Researcher: The target is archease from Candidatus Altarchaeota: MAYEFLDHTADLKFRASGKDFEEALAEAARALTEAIAGDSKIEAKILKEFTVTIHKPEILVHDFLQELVYMFSADHLLFADFDLELKESMGYRLTAKVKGEKYDPKRHKLKAEVKAVTYHELKAEESNDVFLIEVICDT

The starting nanobody, numbered sequentially like the target, is: QVQLQESGGGLVQPGGSLRLSCAASGSISGLRIDGWYRQAPGKQREPVAISDYDGDTMYAEPVKGRFTISRDNAQNKVYLQMNSLKPEDTAVYYCWLQQRPPSGESWGQGTQVTVSS

Backbone model:
């Protein structure tokens, strides 16, 4: 009788960029989706709408992506379209309209389980007319 | 769900003061940011004052130096002290908060503030 524990990293790190914060957020959502479902085809059938109002840009990134993680874990939804509107007035107000479908194990091949978006090394900043987002997730 | 209830609105003369209060009931699992919005007749709702989880505050330009946001965490209340009130401050004032995910934006029902002689 024997067993052993294997070391494996629980971390996933990705970088997303855009010409502005709004585009970078959409790319970060696409990176998260690819981390969960690889290149599975996701049909844009179900609309979910939510808002995130936050003073700090890195916290906006966290809360936006964590909402997507939550909807997968709670509602079994995967998203393909990210229609984002970001307003800057005393902080950031993001309106997100995301479209996807219920996870279907016959059509969707899960690549990784993303448990949480972390605050570790979280980056959201503009440099040389490019907006950069870097995220670490627990898997 | 968090329920928010404003109080302290009313009629006041120009140059006067009011203190708005917002009581929160229900479960607040992790406050991110809270504050006050207002909506004047025929206008869109606009932010007035916000406070984040670190205690940093921001104010809309027309109210800087006149309005002060504060919080009583023991009673789950947030306040807006409004001094040197002007007729253009006339609006319905809404308490509002954002919690950590899952998405937790909540709005109060509003309290009328009227600044007129």

Modeller: Every structure and every effect on binding here is computed, not measured.

Researcher: Take Q to Y at position 98, in CDR3, where the glutamine hydrogen-bonds to the backbone of target T53. Is this mutant predicted to improve on the starting design?

Modeller: No, it is a large step backward. The tyrosine keeps that bond and lies against target V52, T53 and I54, but binder R32 loses its hold on target I54, I59 and D63. The bulky ring may displace its neighbours.

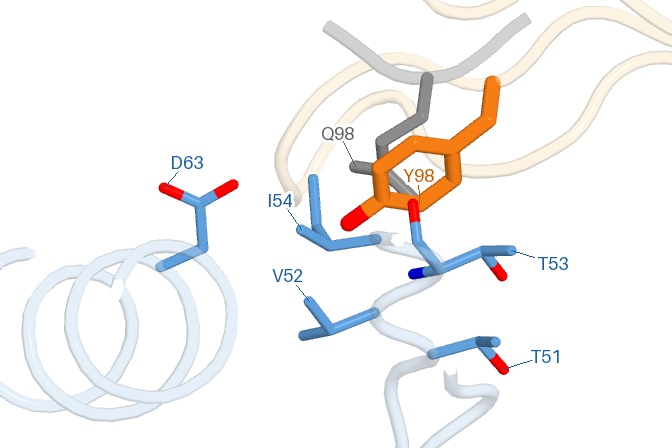
Q to Y at position 98 beside target V52, T53 and I54, with the old side chain gray, the new one orange and the target blue. Here and below, any dashes link polar atoms that lie close in one sampled model; the text follows the consensus of the predictions, so the two can differ.

Researcher: Next come Y to F at position 59, in CDR2, and P to S at position 102, in CDR3. The tyrosine grazes target M90, and the proline rests on target Y70. Is binding expected to tighten?

Modeller: No, predicted binding weakens. F59 still only grazes M90, while S102 hydrogen-bonds to target E67. R32 loses the same contacts again. Removing proline may loosen the loop, though either mutation could be responsible.

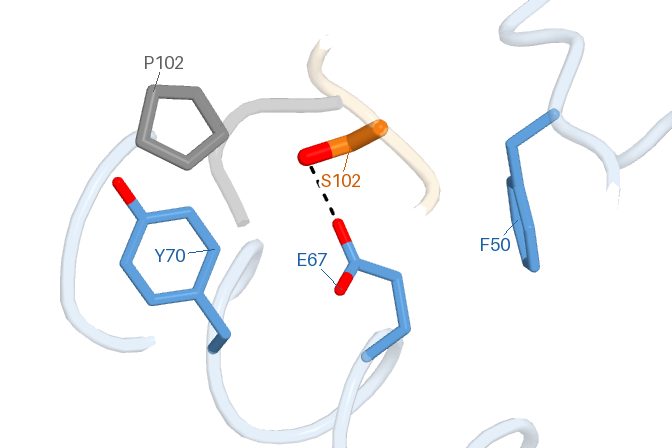
P to S at position 102 near target E67 and Y70, with the old binder laid onto the new pose.

Researcher: What about S to E at position 103, a CDR3 residue with no stable contact: help, hindrance or neither?

Modeller: A predicted hindrance. The glutamate finds no steady partner either, yet those R32 contacts disappear once more. The effect seems indirect, and the contacts leave its cause unclear.

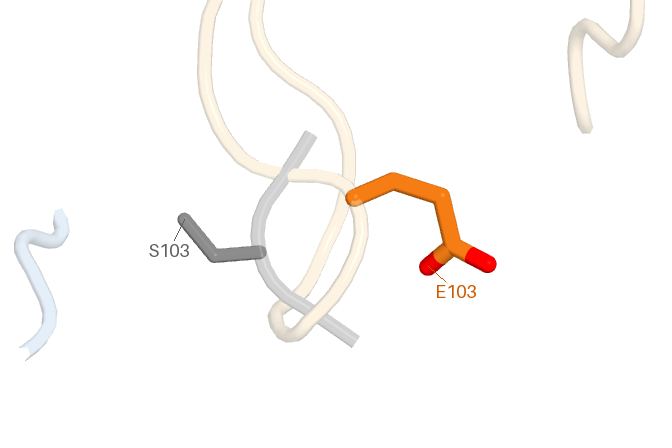
S to E at position 103, with the old binder laid onto the new pose and no target residue close enough to draw.

Researcher: Consider I to E at position 33, in CDR1, with M to I at position 58, in CDR2. I33 touches target I54, and M58 touches target H55 and M90. Better or worse?

Modeller: A better binder, by prediction, and it becomes the parent. E33 still touches I54 and adds hydrogen bonds to both the side chain and backbone of H55. I58 keeps the methionine's partners, and binder D56 gains a salt bridge to target K56. The carboxylate plausibly suits this polar loop, but the pair shares the credit.

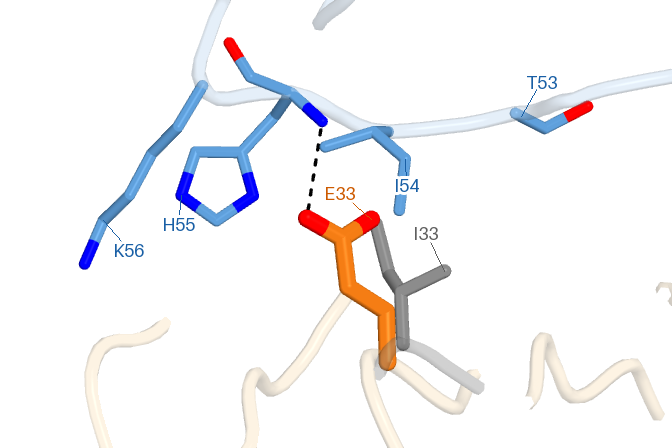
I to E at position 33 beside target I54, H55 and K56.

Researcher: Now I to P at position 50, in CDR2, with E to Y at position 105, in CDR3. I50 sits against target M90, while E105 hydrogen-bonds to target T53 and pairs with target R93. Does this outperform the parent?

Modeller: No, it is predicted to fall far short, with no reliable placement on the target. Proline could distort the nanobody's strand, and tyrosine cannot form the salt bridge. Either might be enough.

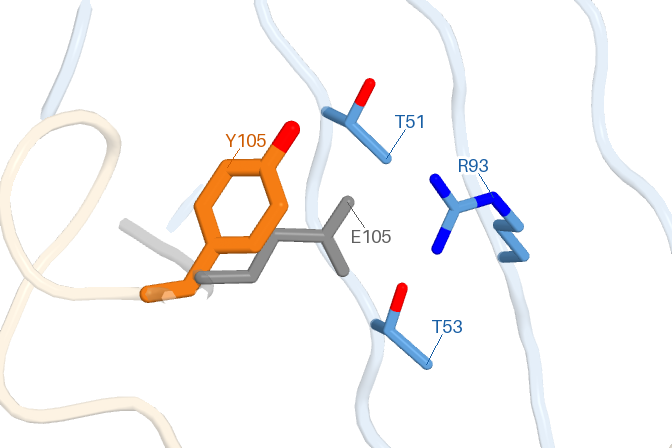
E to Y at position 105 near target T51, T53 and R93, with the mutant laid onto the parent's pose.

Researcher: Take Q to T at position 98 with S to N at position 103. Q98 touches target T53 and bonds to its backbone, while S103 has no lasting partner. Is this an improvement?

Modeller: Yes, a predicted improvement, and the new parent. T98 keeps both interactions, and N103 remains unengaged. Binder P101 gains target F50, although P102 leaves target Y70. A compact polar residue may fit well against the target's strand, but I cannot separate the two mutations.

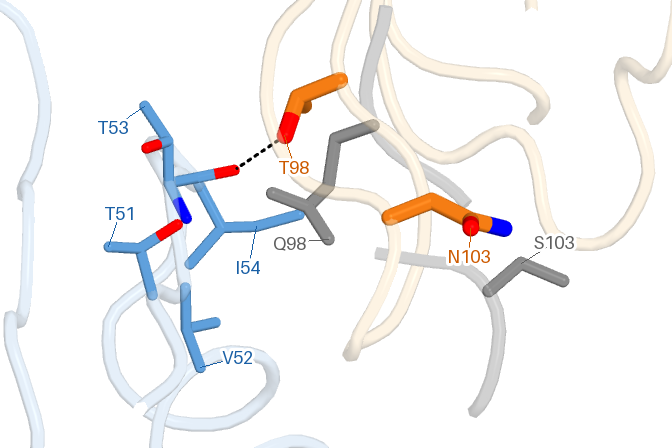
Q to T at position 98 and S to N at position 103, with target T51, V52, T53 and I54.

Researcher: Next are R to K at position 32, in CDR1, and R to P at position 100, in CDR3. R32 touches target I54 and I59 and forms a salt bridge with D63, and both arginines hydrogen-bond to target Y119. Does the mutant stick better?

Modeller: No, predicted binding is much worse. K32 keeps most of those partners, losing I54, but P100 has no steady contact and T98 loses its backbone bond. Proline may reshape CDR3, though the lysine could contribute too.

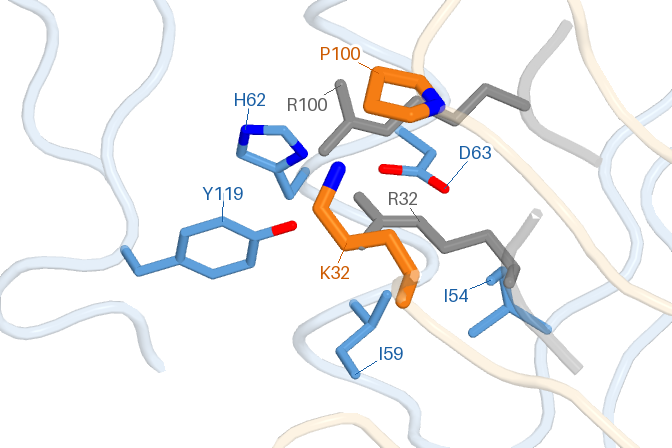
R to K at position 32 and R to P at position 100, with target I54, I59, D63 and Y119.

Researcher: What is your verdict on I to L at position 58 with P to H at position 101? I58 contacts target H55 and M90, and P101, in CDR3, contacts target F50, D63 and E67.

Modeller: A hindrance in the predictions. Leucine keeps both partners, whereas histidine holds none of the proline's. That suggests the lost proline packing matters more, without isolating it.

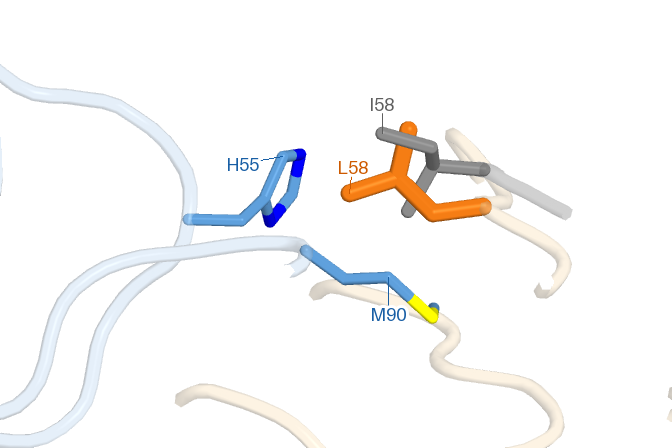
I to L at position 58 beside target H55 and M90.

Researcher: Consider D to N at position 52, in CDR2. The aspartate touches target H55 and forms a salt bridge with target K56. Does that make a better or worse binder?

Modeller: A far worse one, as modelled. Asparagine still touches H55 but loses the salt bridge. The two side chains are nearly the same size, so charge is the likely difference.

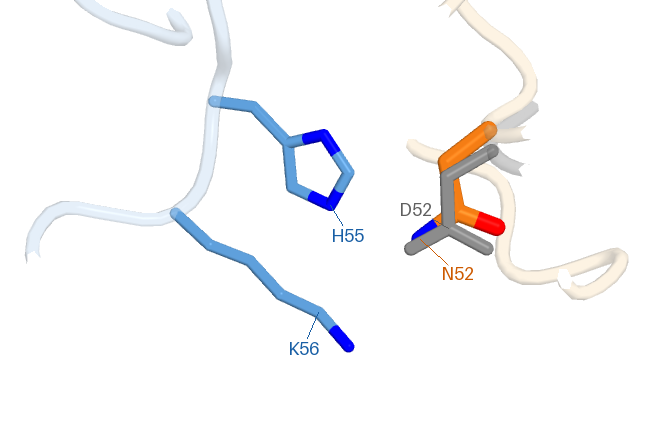
D to N at position 52 beside target H55 and K56.

Researcher: Does D to H at position 52, with Y to W at position 59, beat the parent? Again D52 pairs with target K56, while Y59 only brushes target M90.

Modeller: No, it is predicted to underperform. The histidine rests against K56 without a salt bridge, and tryptophan adds no real contact. This fits a need for negative charge, although the drop is smaller than with asparagine.

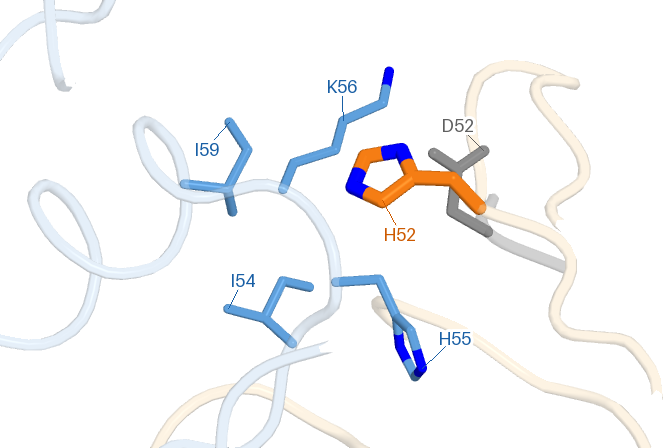
D to H at position 52 near target H55, K56 and I59.

Researcher: Is T to L at position 98 an improvement? The threonine lies against target T53 and bonds to its backbone.

Modeller: No, it is a large predicted setback, and the complex has no dependable arrangement. Taken with tyrosine, leucine suggests that this site tolerates bulky hydrophobic groups poorly.

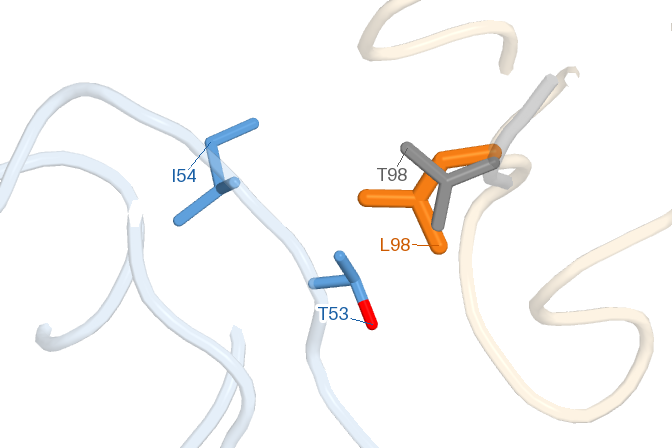
T to L at position 98 near target T53 and I54, with the mutant laid onto the parent's pose.

Researcher: Does E to Q at position 33 strengthen predicted binding? The glutamate touches target I54 and H55, bonding to the histidine's side chain and backbone.

Modeller: No, it weakens it greatly. Glutamine retains I54 and the side-chain bond, but loses the backbone bond and the packing on H55. A carboxylate, with two accepting oxygens, probably grips this loop better than an amide.

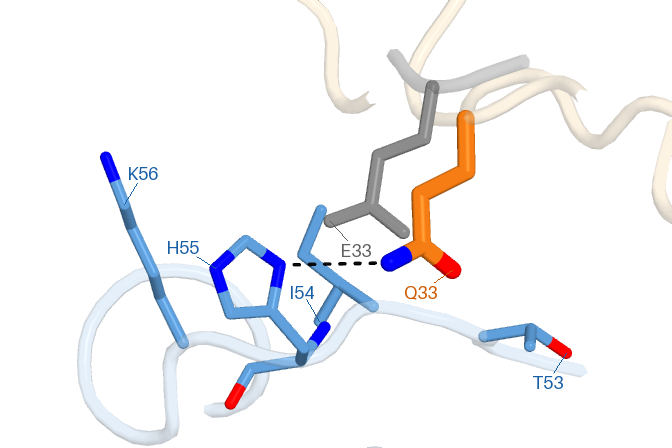
E to Q at position 33 beside target I54, H55 and K56.

Researcher: Now D to V at position 52 with Y to F at position 59, replacing the partner of target K56 and the slight contact with target M90. Help or hindrance?

Modeller: A major predicted hindrance. V52 touches only target H55, and F59 has no steady contact. Binder D56 also lets go of K56, so the lysine loses both acidic partners, a likely cause.

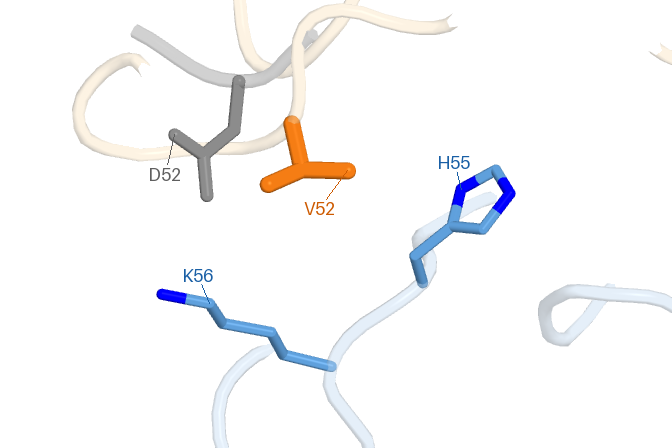
D to V at position 52 beside target H55 and K56.

Researcher: Take R to H at position 32 with P to V at position 101. R32 reaches target I54, I59, D63 and Y119, while P101 meets target F50, D63 and E67. Better or worse?

Modeller: Much worse, by prediction. H32 keeps all four partners, with a hydrogen bond replacing the salt bridge. V101 shifts to target Y70, and T98 loses target T53. A rearranged CDR3 may be the cause, but neither mutation is isolated.

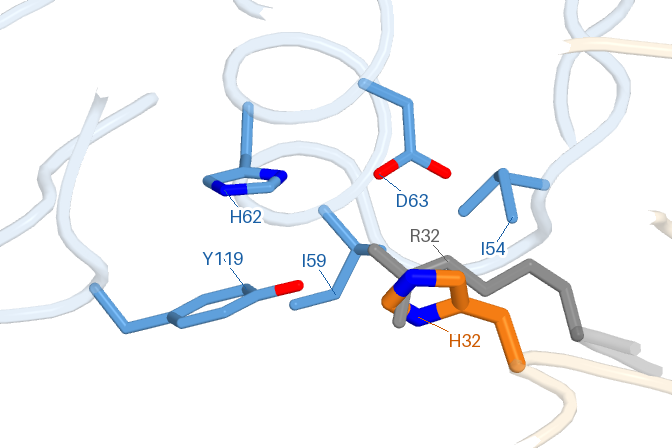
R to H at position 32 among target I54, I59, D63 and Y119.

Researcher: Does R to S at position 32, on its own, outperform the parent? The arginine lies against target I54 and I59, pairs with D63 and bonds to Y119.

Modeller: Yes, it is predicted to, and it is carried forward. Serine gives up the packing and salt bridge but hydrogen-bonds to D63 and Y119. E33 gains a bond to the backbone of target K56, and framework Y37 engages target H55. The small residue may let the nanobody settle differently. Those gains also appear in the lysine mutant, however, so they cannot be the whole explanation.

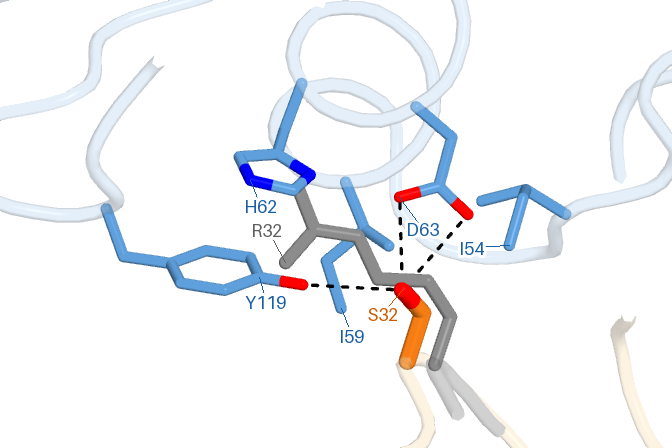
R to S at position 32 near target D63 and Y119, with the old binder laid onto the new pose.

Researcher: Which design is best overall?

Modeller: That last mutant, which carries S32, E33, I58, T98 and N103. It is predicted to bind far better than the start, with a confidently modelled interface: QVQLQESGGGLVQPGGSLRLSCAASGSISGLSEDGWYRQAPGKQREPVAISDYDGDTIYAEPVKGRFTISRDNAQNKVYLQMNSLKPEDTAVYYCWLTQRPPNGESWGQGTQVTVSS

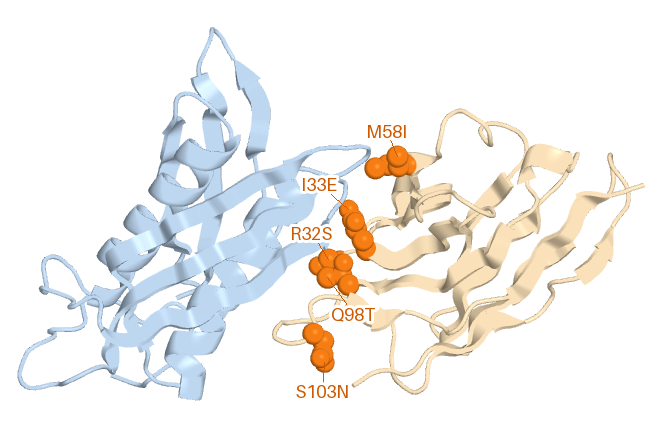
The final complex, with the target pale blue, the binder pale orange and side chains that differ from the start as orange spheres.

Researcher: What does this target want from a binder?

Modeller: The predictions favor acidic residues around the target's H55 and K56 loop: glutamate at binder position 33 and aspartate at 52, supported by D56. They favor a small hydrogen-bonding side chain at 32, facing target D63 and Y119. With less certainty, they favor compact threonine at 98 and hydrophobic isoleucine at 58, against target H55 and M90.

Evidence from paired mutations also supports keeping P101 against target F50, R100 now paired with target E67, and E105 paired with target R93. Avoid neutralising 33 or 52 and placing bulky hydrophobic groups at 98, and be wary of adding or removing prolines at the interface.